Engineer: The target is the transcriptional regulator MraZ from Shewanella amazonensis: MFKGASAINLDAKGRIAIPTRYREPLLSAHEGKLVITVDIQANCLLIYPADEWSLIEAKLLKLSDTQPTERALKRMLLGYAHEIEMDSNGRLLLPPPLRQYAQLDKKAMLVGQLNKFELWDEAQWQAQIQSAQDVIRSEDLAANERLADFSL

The starting nanobody, numbered sequentially rather than by an antibody scheme, is: EVQLVESGGGVVQPGGSLRLSCAASGFTLSNYIMYWYRQAAGIERELIATIFGAGITAYVDSVKGRFTISRDNSENTMYLQMNSLRAEDTGLYYCARAGLDSLEPDYWGQGTLVTVSS

Structure prediction before any mutation:
Amino acid sequence: MFKGASAINLDAKGRIAIPTRYREPLLSAHEGKLVITVDIQANCLLIYPADEWSLIEAKLLKLSDTQPTERALKRMLLGYAHEIEMDSNGRLLLPPPLRQYAQLDKKAMLVGQLNKFELWDEAQWQAQIQSAQDVIRSEDLAANERLADFSL
Amino acid sequence: EVQLVESGGGVVQPGGSLRLSCAASGFTLSNYIMYWYRQAAGIERELIATIFGAGITAYVDSVKGRFTISRDNSENTMYLQMNSLRAEDTGLYYCARAGLDSLEPDYWGQGTLVTVSS
């Protein structure tokens, strides 16, 4: 399960280097096979091991092809999905439309999210962290049923 | 204390325009999938427009091209611009927030009435 935020750079060809600590797990458990797509809640990218992505596909298959919201969700997540492999140097090539969607420049953040990664432009990640802090400070967390009994 | 408060409804002639507002409090609107629903008399609520956190939108065919969902993150407010209104657009309009685990709404506003009189 993937954790932590790592500052990384895009090279001139649009490649990122996967942090060394993730390379062996990705190769041994997942054959280095990944799927990259867009997030619909933020302008960031989602990177799944291919076998984790298959679980997401099973959920998407259950959604309607004619209900507009469900169709839009499927169109975005599946339409932007690319199968990619980590090369021998631990690098991934990011398709240009995905780089444009996430507004990626030279500096990015790769963020572990247990079964997947998020890939953010570094400045957008800083803005997202500030937004999350504001939500925690302003929300009545006790009124959220899923958080009412949560403790660290 | 999540709250959604709609406003901007009223009586309008066919072909007219209205702009509905949905003021959100207790959460950051852009972190959630947000909806507009409408309910005509004697009919179940109908989802008509969606805005995702990244700004992507979706509409049912009956309003596509006439209605525009949008938001202003600095005011934590969502809007529905309704143009070329028709008699069948008459109803109670609700804003709603999607739940975390599904596409189903977990919070609703009280609704604002739109009457298109002929």

Analyst: All structures and outcomes here are computed from predictions of the binding interface, not measured.

Engineer: What does the binder mutation L100T do?

Analyst: It ranks about the same, so the starting design stays. In CDR3, the leucine only grazes target N144, and the threonine grazes target R146 instead. Binder T28 gains a backbone hydrogen bond to target E139, with no net benefit.

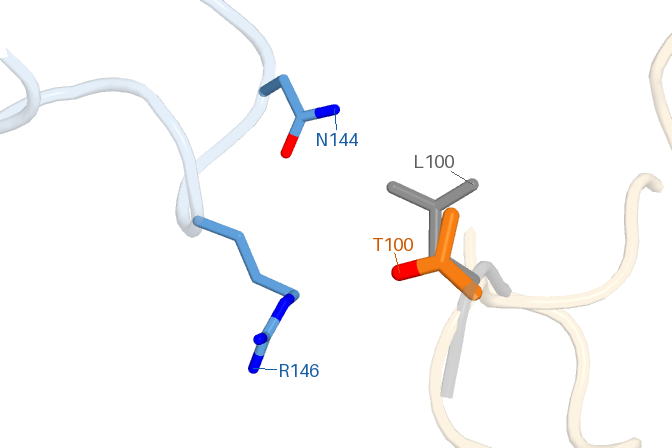
L100T is shown with the old side chain in gray, the new one in orange, and target N144 and R146 in blue. Dashes in these pictures mark polar contacts in a single prediction; some don't hold up in repeat predictions, and the text doesn't count them.

Engineer: And G26H, in the binder's CDR1?

Analyst: The predicted effect is positive, making this the best design so far. Glycine and histidine both make only glancing contact with target E139, so the contacts don't explain the gain. Replacing a flexible glycine may help settle the loop.

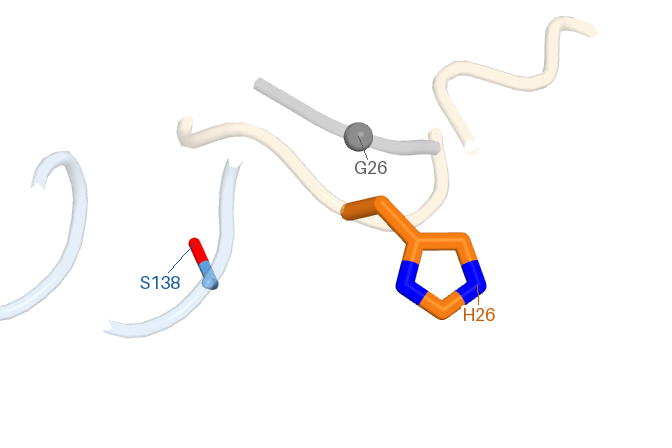
G26H is shown beside target S138.

Engineer: With H26 in place, how does A54I in CDR2 fare?

Analyst: It ranks worse and is dropped. The alanine nestles against the target loop of I40, Q41 and A42, forming backbone-to-backbone hydrogen bonds with I40 and Q41. Isoleucine reaches target Y101 but loses the bond and packing with Q41, while binder I56 comes away from target I40. The binder's N-terminus gains backbone bonds to target E139 and D140, though binder E1 sits near the like charge of E139. The branched side chain probably disturbs the close backbone pairing.

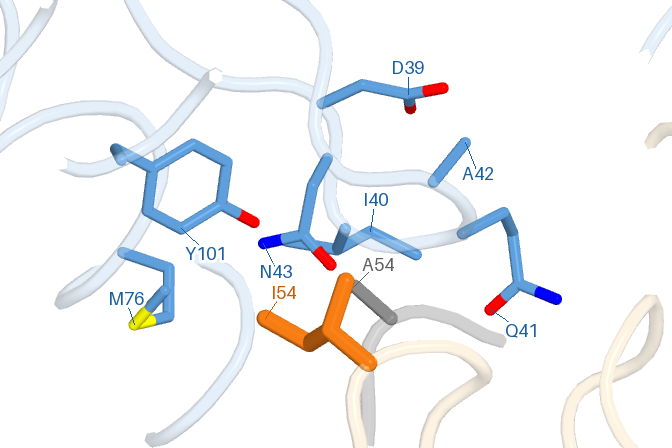
A54I is shown with target I40, Q41, A42 and Y101.

Engineer: What about H26K in the binder?

Analyst: The prediction is essentially unchanged, and H26 stays. Lysine could pair with an acid, but like histidine it merely brushes target E139. Elsewhere, binder A54 loses its packing against target Q41, and binder E1 approaches the similarly charged target D140. The tie suggests that position 26 has no specific need for histidine.

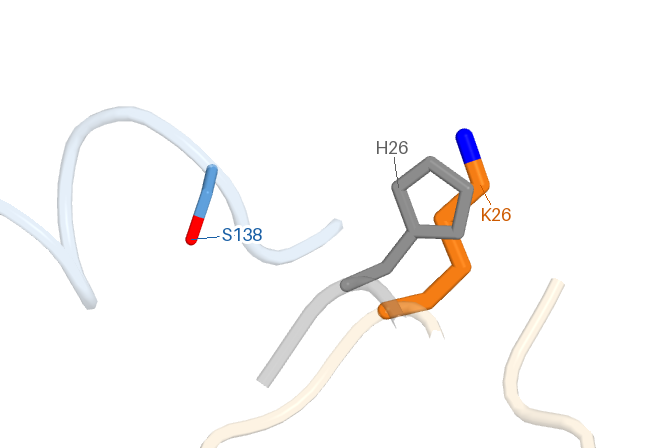
H26K is shown near target S138.

Engineer: How does the binder respond to A54F?

Analyst: It comes out far behind in the prediction. Alanine fits closely against target I40, Q41 and A42, whereas the phenylalanine variant cannot be placed reliably, so its contacts are unknown. The ring is plausibly too large for a spot where the two backbones meet.

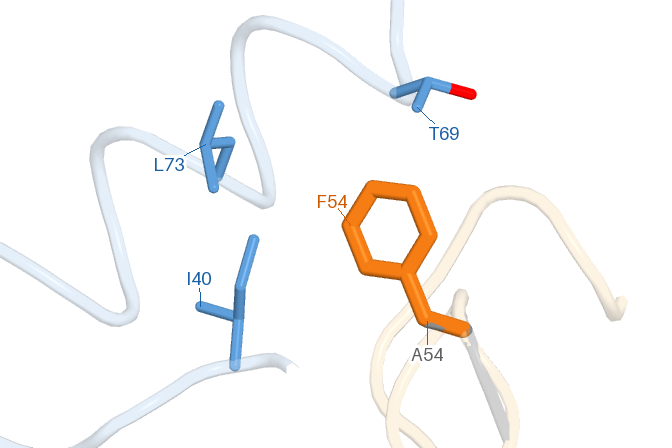
A54F is shown with target I40, T69 and L73, with the old binder laid onto the new pose.

Engineer: What happens with Y59I, also in CDR2?

Analyst: The predicted effect is neutral, so Y59 remains. Either side chain just skims target P68, which suggests a peripheral position. Binder Y32 gains packing against target E139, and binder Y107 a hydrogen bond to the backbone of target A143, without moving the ranking.

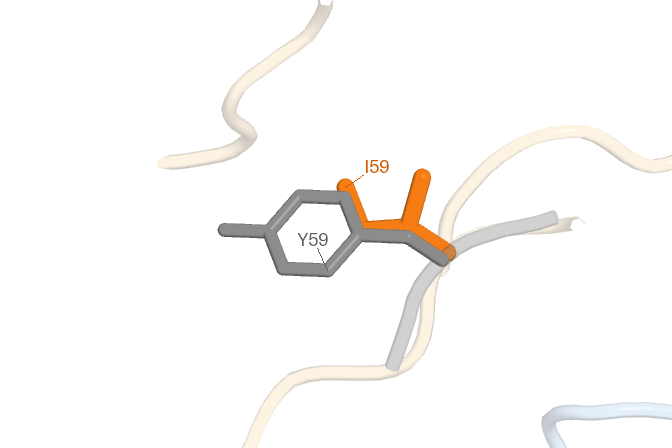
Y59I is shown with no target residue close enough to be drawn.

Engineer: And F52Y, in the same loop?

Analyst: That is computed to be strongly unfavorable, and F52 stays. The phenylalanine lies on a largely nonpolar patch formed by target I40 and the helix residues T69, A72 and L73. With tyrosine, the binding arrangement is uncertain. Only a hydroxyl is added, so I infer that the patch lacks either room or a hydrogen-bond partner for it.

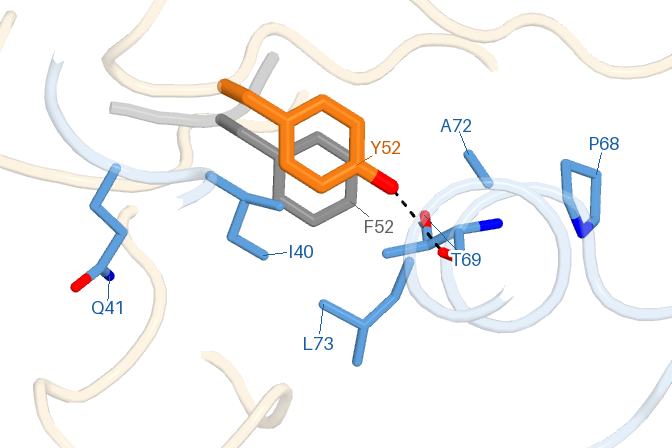
F52Y is shown among target I40, T69, A72 and L73.

Engineer: What does F27K do in CDR1?

Analyst: It is expected to reduce affinity and isn't kept. The phenylalanine rests against target E139, while lysine finds no lasting partner despite its complementary charge. Binder T28 picks up packing with target D134 and V135 and a hydrogen bond to S138, but binder A54 loses its packing against target Q41. The ring may help position CDR1 in a way the flexible lysine doesn't.

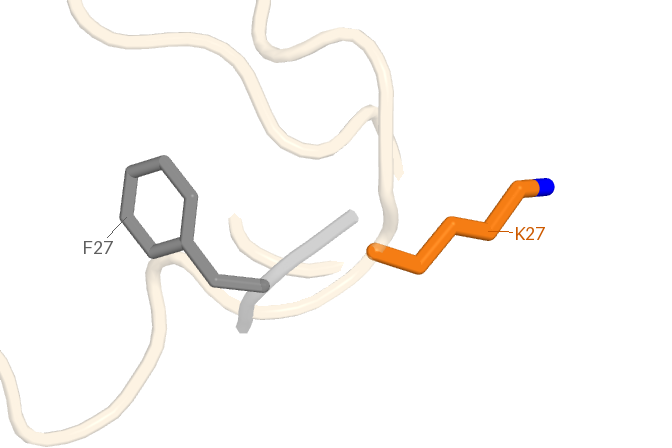
F27K is shown with the old binder laid onto the new pose and no target residue near enough to draw.

Engineer: How does the binder mutation A54Q compare?

Analyst: It ranks worse than the best design so far. Alanine's backbone pairing with target I40 and Q41 gives way to a placement too uncertain to interpret. Glutamine is polar and flexible, unlike isoleucine or phenylalanine, so added bulk looks like the shared problem.

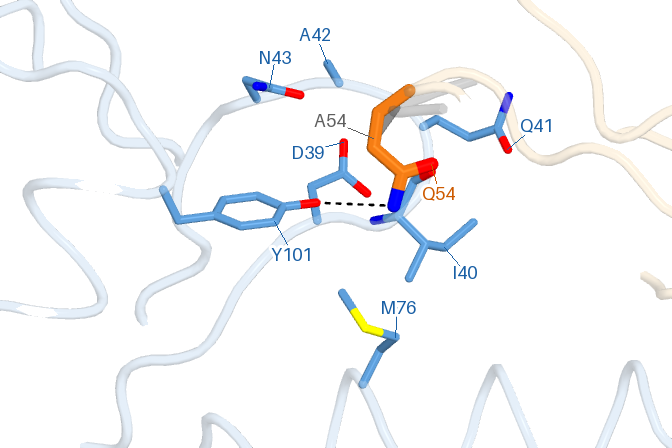
A54Q is shown with target I40, Q41, A42 and Y101.

Engineer: What about Y107V in CDR3?

Analyst: It comes out level in the prediction, and Y107 is retained. Tyrosine has only marginal contact with target A143, and valine has no consistent contact. Binder I56 also loses its packing against target I40. The ring at 107 seems to contribute little.

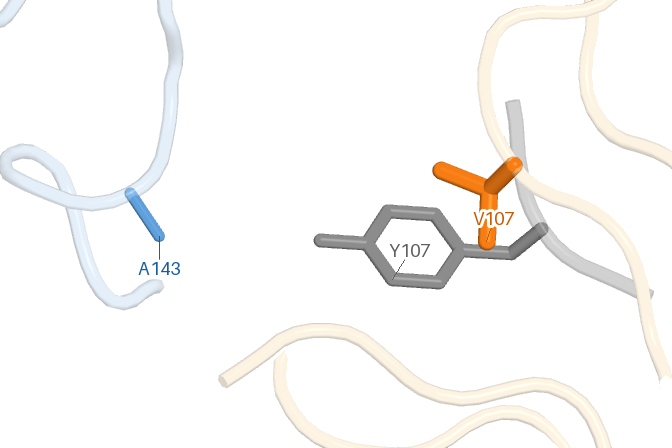
Y107V is shown beside target A143.

Engineer: And I33H in CDR1?

Analyst: The predicted effect is strongly negative, so I33 stays. Isoleucine only lightly touches target I40 and Q41, and the histidine variant has no dependable placement. Such light contacts don't explain so large a loss. Perhaps the isoleucine supports the neighboring binder loops in a way a polar ring cannot.

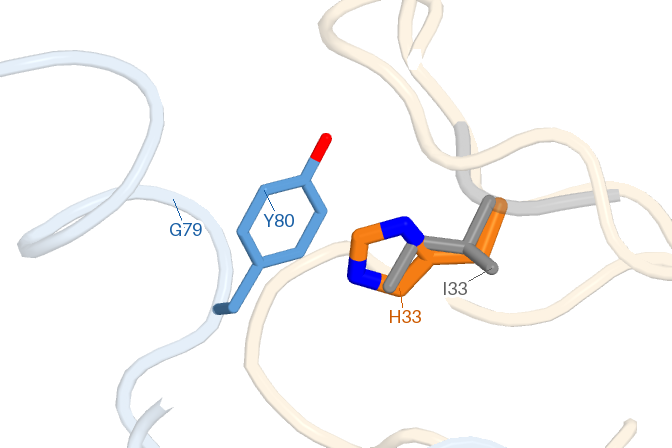
I33H is shown with target G79 and Y80, with the old binder superimposed on the new pose.

Engineer: What comes of D101G in CDR3?

Analyst: It is expected to enhance affinity, and it joins H26 in the best design so far. The aspartate forms a salt bridge with target R146, while glycine makes no persistent contact, so the contacts don't account for the gain. A salt bridge can cost as much in lost hydration as it returns, and glycine may let the loop adopt a more comfortable shape.

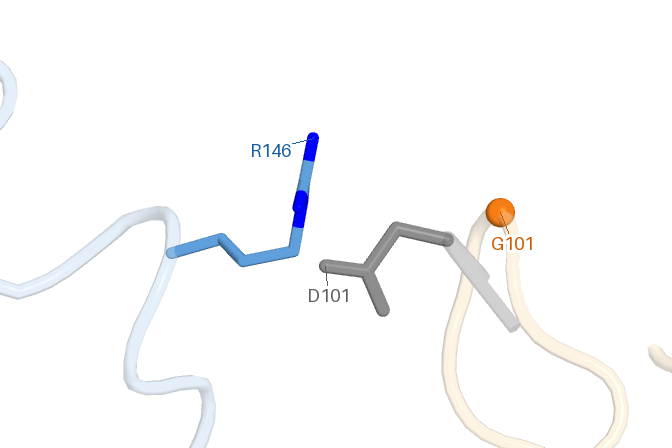
D101G is shown next to target R146.

Engineer: On that G26H/D101G binder, what does F27K do?

Analyst: Here it ranks about the same, and F27 is kept. The ring's contact with target E139 is replaced by a faint one between lysine and target S138. Binder T28 settles against target S131, D134 and V135, while binder L103 leaves target E70. These changes may offset each other, and the mutation's cost appears to depend on the surrounding design.

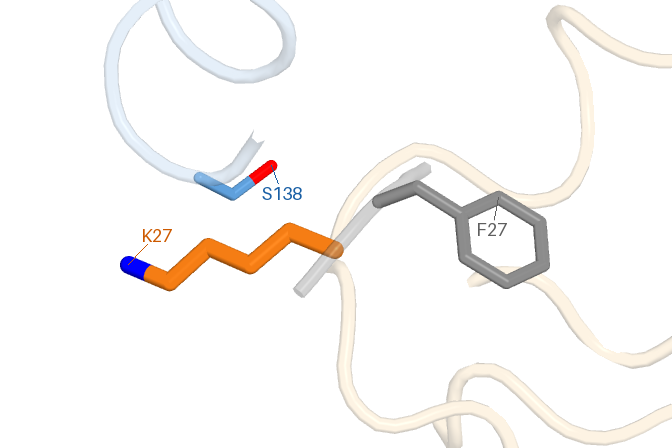
F27K is shown near target S138, with the old binder laid onto the new pose.

Engineer: How does the step with binder A54N turn out?

Analyst: It ranks far worse and is discarded. Asparagine preserves the backbone bonds to target I40 and Q41 and adds hydrogen bonds to the I40 backbone and target Y101, but no longer packs against Q41. Binder F52, I56 and L103 lose packing with target L73, I40 and E70, respectively. Binder I33, L100 and L103 gain contacts with target I40, R146 and L63. Accommodating the larger residue seems to cost more in overall fit than the new bonds repay.

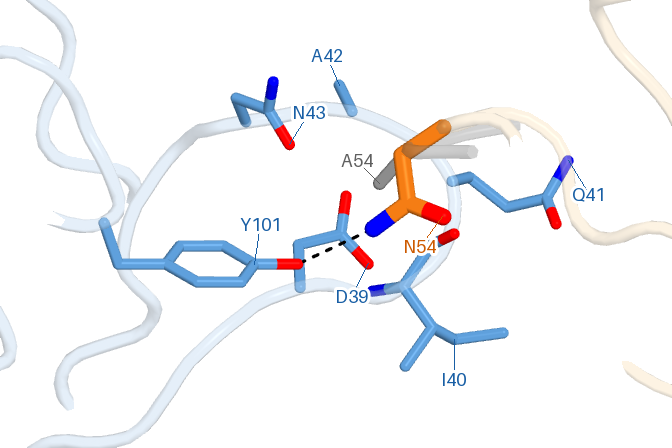
A54N is shown with target I40, Q41, A42 and Y101.

Engineer: And F27R in the binder?

Analyst: It is computed to be unfavorable, so phenylalanine stays. Where the ring simply leans on target E139, arginine forms a salt bridge with it, lies against E139 and D140, and hydrogen bonds to the backbone of target S138. Binder T28 gains contact with target V135, and binder L103 loses target E70. The richer contacts don't explain the drop, though immobilizing and dehydrating an arginine may be costly.

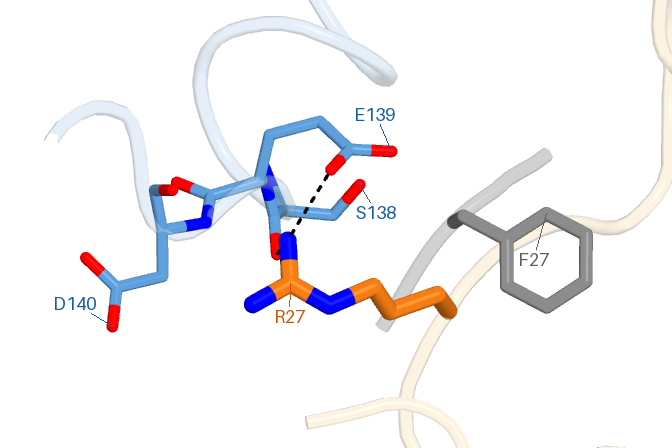
F27R is shown with target S138, E139 and D140.

Engineer: What does G99Y do in CDR3?

Analyst: It comes out ahead in the prediction and is carried forward. Neither glycine nor tyrosine holds a steady contact with the target, but neighboring binder L100 now rests against target I40 and Q41. Binder Y32 takes over from N31 in making a backbone hydrogen bond to target Q41, and binder F52 loses contact with target L73. The benefit is probably indirect, with tyrosine shaping CDR3 so that the leucine faces the target.

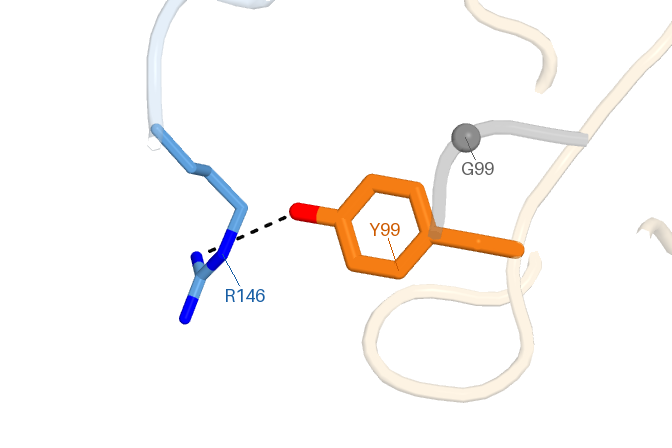
G99Y is shown with target R146.

Engineer: Which design is best overall?

Analyst: The G26H/G99Y/D101G binder ranks far better than the start, and its interface is predicted with confidence. Its sequence is: EVQLVESGGGVVQPGGSLRLSCAASHFTLSNYIMYWYRQAAGIERELIATIFGAGITAYVDSVKGRFTISRDNSENTMYLQMNSLRAEDTGLYYCARAYLGSLEPDYWGQGTLVTVSS

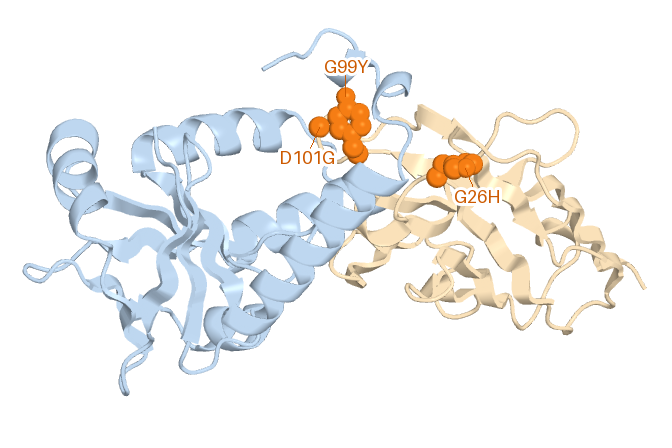
The whole final complex is shown with the target in pale blue, the binder in pale orange, and G26H/G99Y/D101G as orange spheres.

Engineer: So what does this target want from a binder?

Analyst: The predictions favor a close fit to the target loop at I40, Q41 and A42. Binder Y32, G53 and A54 hydrogen bond to it through their backbones, and position 54 should stay small, since every larger replacement tried falls behind alanine. Nonpolar binder side chains at F52, I56, L100 and L103 cover target I40 and the helical surface from T69 to M76. Binder T50 hydrogen bonds to target T69, while binder A58 and V60 meet target P68.

At target E139, the favored arrangement is an aromatic ring at binder 27, with hydrogen bonds from binder T28 and Y32. The gains come from histidine at binder 26, tyrosine at 99 and glycine at 101, which hardly contact the target and may act through loop shape.

The predictions argue against bulk at binder 54, an added hydroxyl at 52 and histidine at 33. A positive charge at binder 27 is neutral at best, despite the acidic target residues nearby. Overall, they favor preserving the backbone pairing and nonpolar fit over adding side-chain hydrogen bonds or salt bridges.